A phenylalanine on one helix of the target, a bacterial flavodoxin-like domain-containing protein, offers a binder a broad aromatic ring among other hydrophobic side chains.

Target sequence: MTQKVLVTYATRAGSTAEIAVAIGQTLTARGYKVEVKPVKQVASLAGYQAVILGSAIRMGNWLPEVVKFIEANQATLKSLPVALFTVHMLNADDDEANRVAREAYTARIRALLPEAPEVFFTGLMDFSRLSFLDRFIAKMVKAVEADQRDWEAIKHWAEAVSIG

Starting sequence of the 90-residue minibinder: GEEEKERIKKNQAEIKKLLKETDAQFKELIARLEKELKKLKAQGKSKENLKRRQETKWALEDAQEDYPMAKVIAKNLLANPGYPEIVREQ

Folding the sequences together gives this model.
Amino acid sequence: MTQKVLVTYATRAGSTAEIAVAIGQTLTARGYKVEVKPVKQVASLAGYQAVILGSAIRMGNWLPEVVKFIEANQATLKSLPVALFTVHMLNADDDEANRVAREAYTARIRALLPEAPEVFFTGLMDFSRLSFLDRFIAKMVKAVEADQRDWEAIKHWAEAVSIG
Amino acid sequence: GEEEKERIKKNQAEIKKLLKETDAQFKELIARLEKELKKLKAQGKSKENLKRRQETKWALEDAQEDYPMAKVIAKNLLANPGYPEIVREQ
Repeated sequence: MTQKVLVTYATRAGSTAEIAVAIGQTLTARGYKVEVKPVKQVASLAGYQAVILGSAIRMGNWLPEVVKFIEANQATLKSLPVALFTVHMLNADDDEANRVAREAYTARIRALLPEAPEVFFTGLMDFSRLSFLDRFIAKMVKAVEADQRDWEAIKHWAEAVSIG
Repeated sequence: GEEEKERIKKNQAEIKKLLKETDAQFKELIARLEKELKKLKAQGKSKENLKRRQETKWALEDAQEDYPMAKVIAKNLLANPGYPEIVREQ
């Protein structure tokens, strides 16, 4: 019997959606039946045997629609295999200060889903994709354009992730 | 010290200026999208018209959702006076 997996996410500029698609393609190659869609298009968690849940970071936090989705579905999500991915630009280096900073991004998420393993992926900063709000934020934090996506790391994680 | 107090003051002034500019841009965008949607609704229901209505509606909803968020973010940044420098260093 083929296990059905939901890969769901929130994004503002599309990079997190592209990463979610890559995860879904890898899981499909592993033999899962995979649906990839934004959280606002998920009507019900019924029928999924596992959930991969991700978000871009805005001002140090997951996007509000994903937090709202977790809160509304917390009991069900706690009863399923769930893995979390965060897409971010800052604090990407492999040292203790950066690890602590990244963990702060997801403190609220870990309080809601304490048993779910998490991974961090670097994303894309492309000003031409940004809304007024996100451009406002980028100016305030003096963001710099860069493509930091590591597609091999994303694929390797999805090949290994335990979802059942 | 006196240098840190001046830096905080400059950061707060930058945030207020940027919010004011962003506020004007949001108001202009929302007004334009509302006007465009109203115009489209007064026209016929061709396939192209219905597509443009839906696209305009999505753009308007996004702007309306994001506009109050800019104010919330600015308020939080102003309440934390060293915020832009602290955020960059994280």

That phenylalanine is F136, and the surrounding site includes loops and several basic residues. All structures and binding effects described here are computed predictions, and none is a measurement. Each mutant is built on and compared with the parent, the best design up to that point. Substitutions always refer to the binder.

## Mutant 1: D66E+I73T

With D66E+I73T, predicted binding is reduced. Both substitutions lie in helix 2, where one lengthens an acidic side chain and the other makes a hydrophobic one smaller and more polar. Neither parent nor mutant can be placed reliably on the target, so contacts offer no explanation.

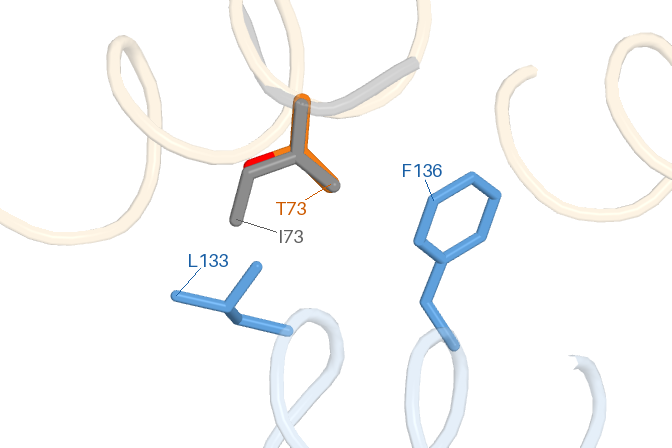
I73T near target L133 and F136, with the parent overlaid on the mutant's pose, the old side chain in gray, the new in orange and target residues in blue. Throughout, dashed lines are the polar contacts of just the one model drawn; the text goes by what most predictions agree on, which may be fewer bonds.

## Mutant 2: L29A+D66I

L29A+D66I reduces predicted binding. It shortens a leucine in helix 1 and exchanges a charge in helix 2 for a branched hydrocarbon. The binding geometry is again uncertain, and the two effects cannot be separated. The starting design remains the parent.

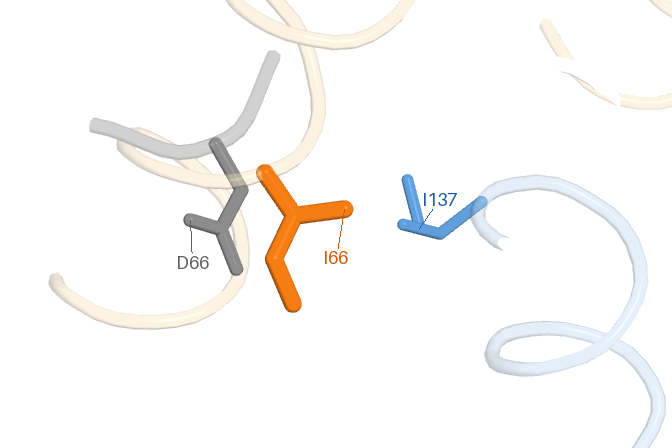
D66I beside target I137, with the parent overlaid on the mutant's pose.

## Mutant 3: E89R+Q90M

E89R+Q90M improves predicted binding. The binder now has a defined position, in which R89, at the end of helix 3, grazes target N91, and the terminal M90 lightly meets target M59, G60, L90 and Y105. Methionine may suit this largely nonpolar patch better than glutamine, but the contacts are faint and the charge reversal at 89 could also contribute. Both substitutions are carried forward.

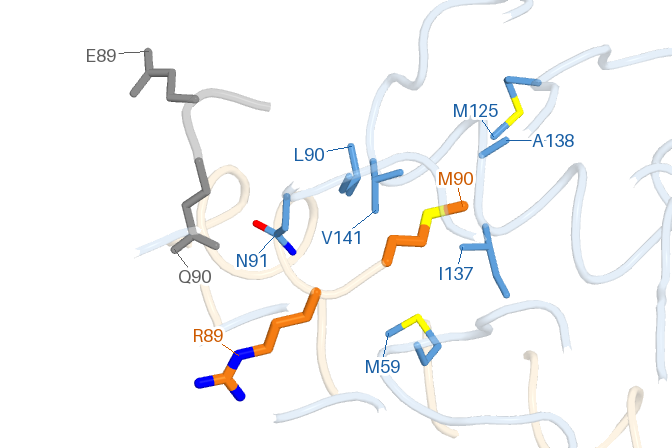
E89R+Q90M with target M59, L90, N91, M125, I137, A138 and V141, the parent overlaid on the mutant's pose.

## Mutant 4: D66P

For D66P, predicted binding is reduced. The parent's D66 forms a salt bridge with target R58 and rests against target L133, whereas the mutant has no dependable placement. Proline removes the charge and lacks the amide hydrogen a helix needs, so lost pairing and distortion of helix 2 are both plausible causes.

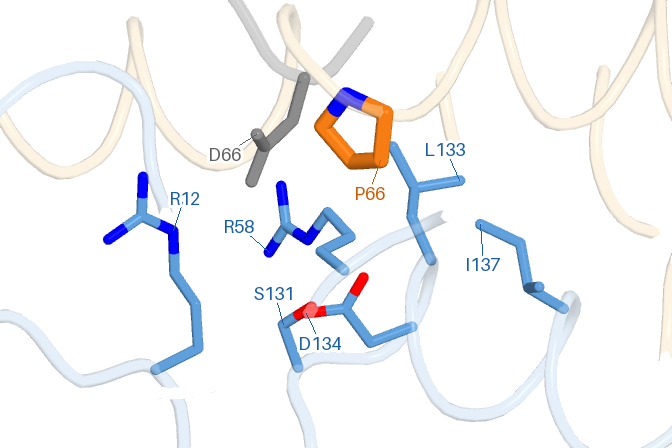
D66P among target R12, R58, S131, L133, D134 and I137.

## Mutant 5: L19A

The helix 1 substitution L19A improves predicted binding. Leucine lies against target F136, which alanine only brushes. Elsewhere, binder E61 and D62 gain salt bridges with target K40 and R12, respectively, although D62 also nears the like-charged target E65 and binder I15 leaves target M140. The smaller side chain may let the binder settle more comfortably around the ring. A19 is retained.

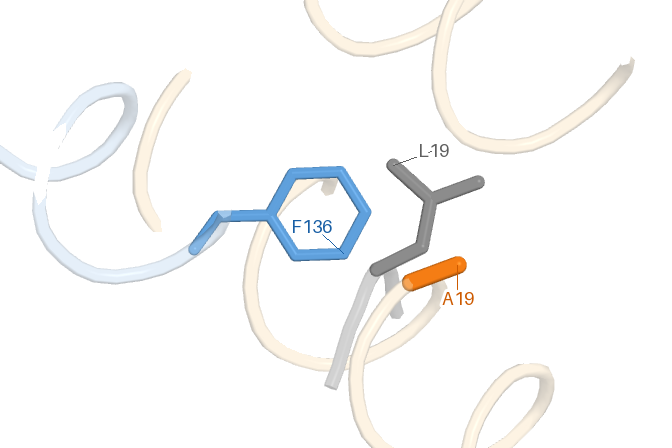
L19A beside target F136.

## Mutant 6: L18I

L18I greatly reduces predicted binding. In the parent, this helix 1 leucine contacts target F136 and K139; with isoleucine, no reliable complex emerges. The two residues are isomers, which suggests that shape matters here: isoleucine branches closer to the backbone and may fit both the helix and the target less well.

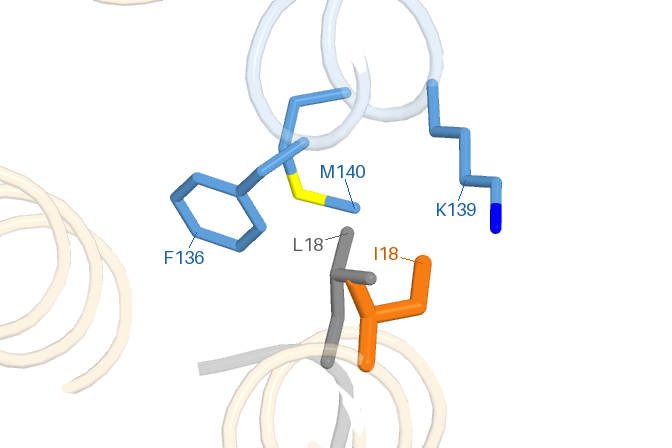
L18I with target F136, K139 and M140.

## Mutant 7: L18W

With L18W, predicted binding is reduced. Tryptophan keeps the contact with target F136 but loses K139. Binder T22 also parts from F136, M90 from target G60, and D62 from its salt bridge with target R12. The bulky indole probably shifts the binder, again pointing to a preference for leucine's shape.

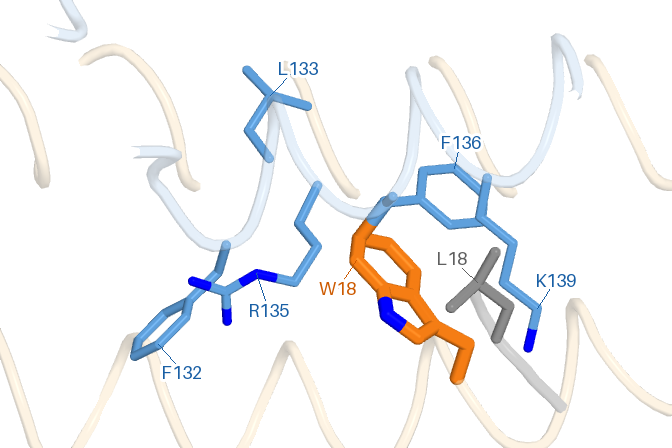
L18W with target F132, L133, R135, F136 and K139.

## Mutant 8: M90L

At the C terminus, M90L reduces predicted binding. Leucine preserves the packing against target M59 and the backbone hydrogen bond to target Y105, but no longer reaches target G60. Binder I73 loses target M59 and D62 its salt bridge, while I15 and L18 gain target M140 and binder E65 moves away from target E65. Amid these mixed changes, the flexible, unbranched methionine appears the better fit, and it stays.

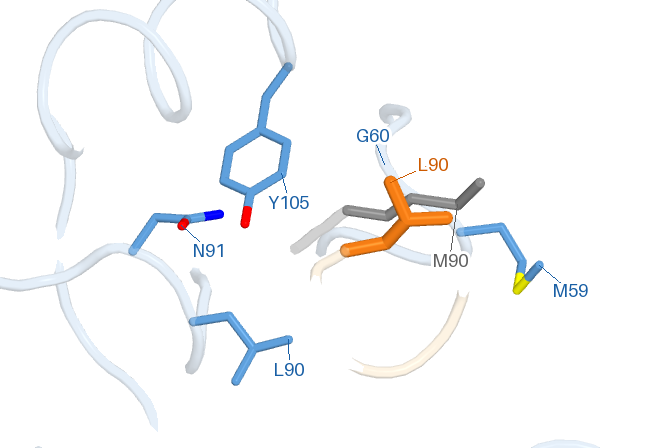
M90L with target M59, G60, L90, N91 and Y105.

## Mutant 9: R88E

R88E sharply reduces predicted binding. From helix 3, the parent's arginine lies against target V141 and hydrogen-bonds to its backbone. Glutamate is shorter and its side chain cannot donate such a bond, which may explain why the mutant's position on the target becomes uncertain.

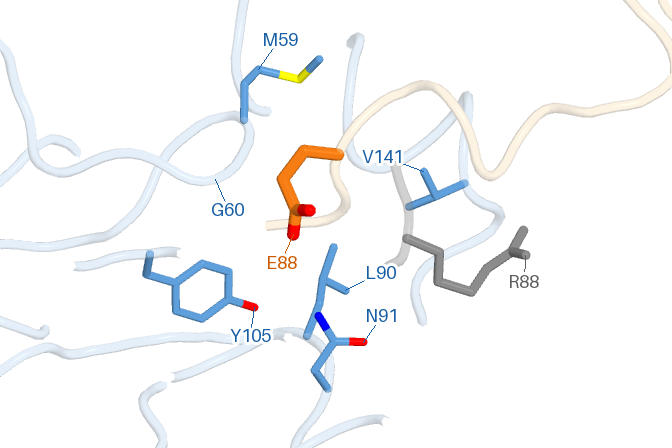
R88E with target M59, G60, L90, N91, Y105 and V141, the mutant overlaid on the parent's pose.

## Mutant 10: A74M+M90L

For A74M+M90L, predicted binding is greatly reduced. In the parent, A74 in helix 2 sits against target F136 and M90 against target M59 and G60; the mutant cannot be placed with confidence. M90L alone costs less and keeps a defined complex, so A74M likely accounts for the further loss, perhaps by crowding F136.

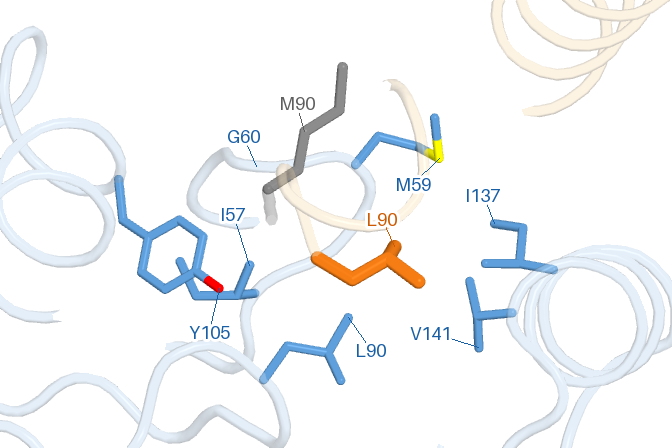
M90L with target I57, M59, G60, L90, Y105, I137 and V141.

## Mutant 11: F26L

F26L greatly improves predicted binding. The helix 1 phenylalanine contacts target F132 and L133, while leucine keeps only F132. Along the same helix, I15 and L18 gain target M140 and T22 gains F132, as binder I73 and V87 give up M140. Removing the rigid ring seems to let helix 1 lie more closely along the target's hydrophobic helix. This mutant becomes the parent.

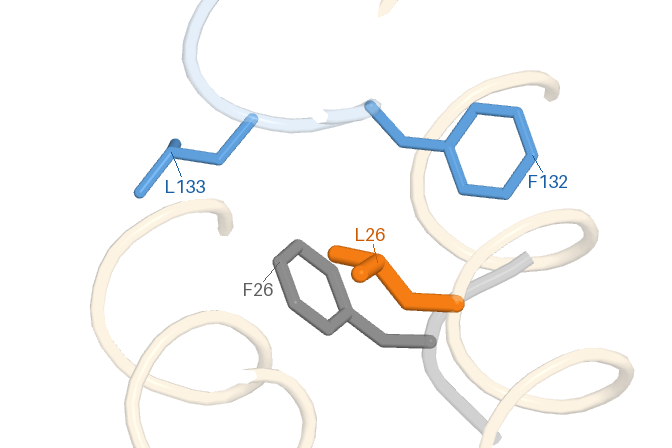
F26L beside target F132 and L133.

## Mutant 12: W58D

With W58D in helix 2, predicted binding is reduced. Tryptophan covers target K40 and Q41, whereas aspartate scarcely reaches K40, and binder A74 loses target F136. Although an acid might be expected to suit a lysine, broad packing against these long side chains appears to be worth more.

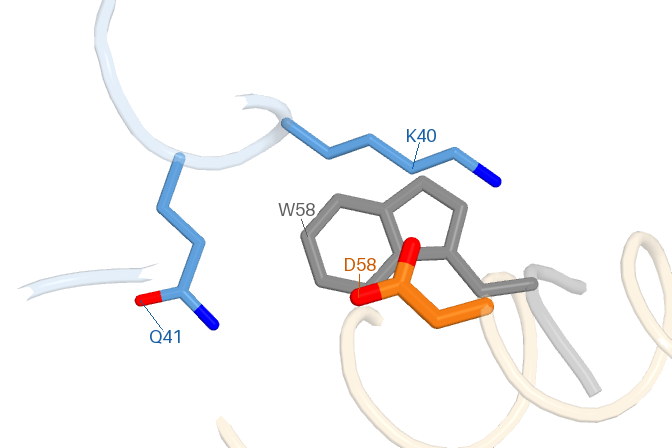
W58D beside target K40 and Q41.

## Mutant 13: D62F

D62F leaves predicted binding essentially unchanged. The helix 2 aspartate both touches target R12 and forms a salt bridge with it; phenylalanine instead lies against target R12, K40 and E65. Added packing may offset the loss of the bridge and of the contact between binder I15 and target M140. The parent is kept.

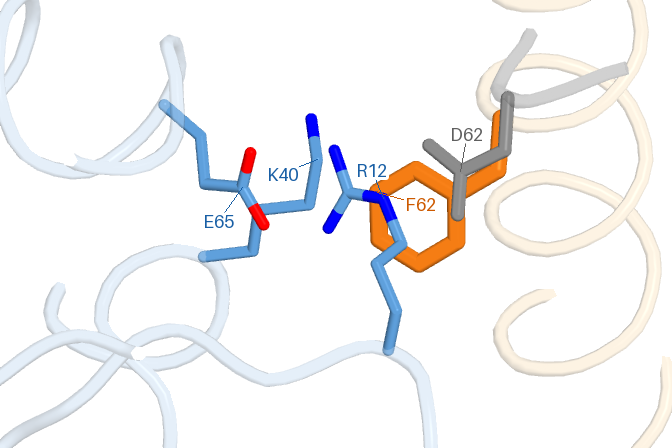
D62F with target R12, K40 and E65.

## Mutant 14: D62W

For D62W, predicted binding is about the same as the parent's. Tryptophan rests on target R12 alone, without the salt bridge. Both aromatic variants thus suggest that the charge pair is dispensable when a ring maintains contact with the arginine. D62 remains in place.

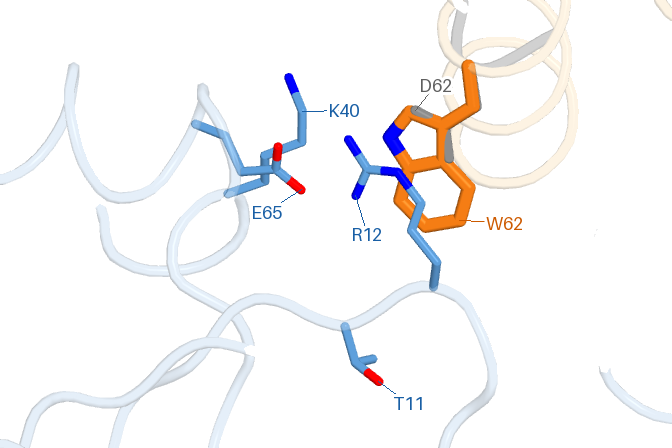
D62W with target T11, R12, K40 and E65.

## Mutant 15: L29I+R89M

L29I+R89M strongly reduces predicted binding. The parent's L29 contacts target F132, and its R89 makes a hydrogen bond to target N98 and a backbone hydrogen bond to target Y105. The mutant has no well-defined placement. Altered branching at 29, loss of the polar group at 89, or both could be responsible.

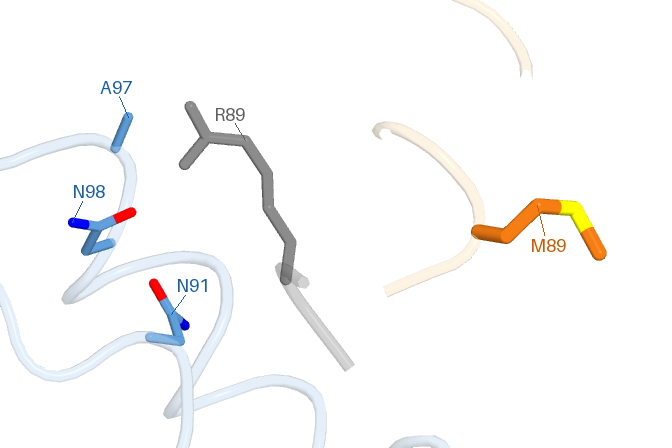
R89M with target N91, A97 and N98, the mutant overlaid on the parent's pose.

## The resulting design

The best design is mutant 11, which carries L19A+F26L+E89R+Q90M. Its predicted binding is greatly improved over the start, and its interface is modelled with confidence.

Final sequence: GEEEKERIKKNQAEIKKLAKETDAQLKELIARLEKELKKLKAQGKSKENLKRRQETKWALEDAQEDYPMAKVIAKNLLANPGYPEIVRRM

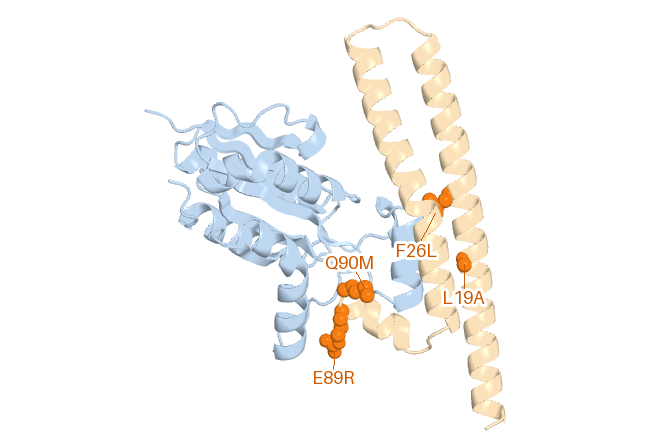
The whole final complex, with the target in pale blue, the binder in pale orange and the side chains of L19A+F26L+E89R+Q90M as orange spheres.

The predictions favor a closely fitted hydrophobic face against target F132, F136 and M140. On the binder, this means leucine at 18 and 26 and alanine at 19 and probably 74, with further packing from I15, T22, L29, I73 and L77. Larger side chains at 18, 19, 26 and apparently 74 are disfavored, as is isoleucine at 18.

At the binder's C terminus, the models favor arginine at 88 to bond with the backbone of target V141, and methionine at 90 against target M59 and G60. Glutamate at 88 and leucine at 90 are best avoided. Binder R89 bonds to target N98, although its individual contribution is unresolved.

Along helix 2, predicted binding benefits from tryptophan rather than aspartate at 58, against target K40 and Q41. Position 62 tolerates either aspartate or an aromatic ring beside target R12. At 66, the predictions favor keeping the aspartate that pairs with target R58 and avoiding proline.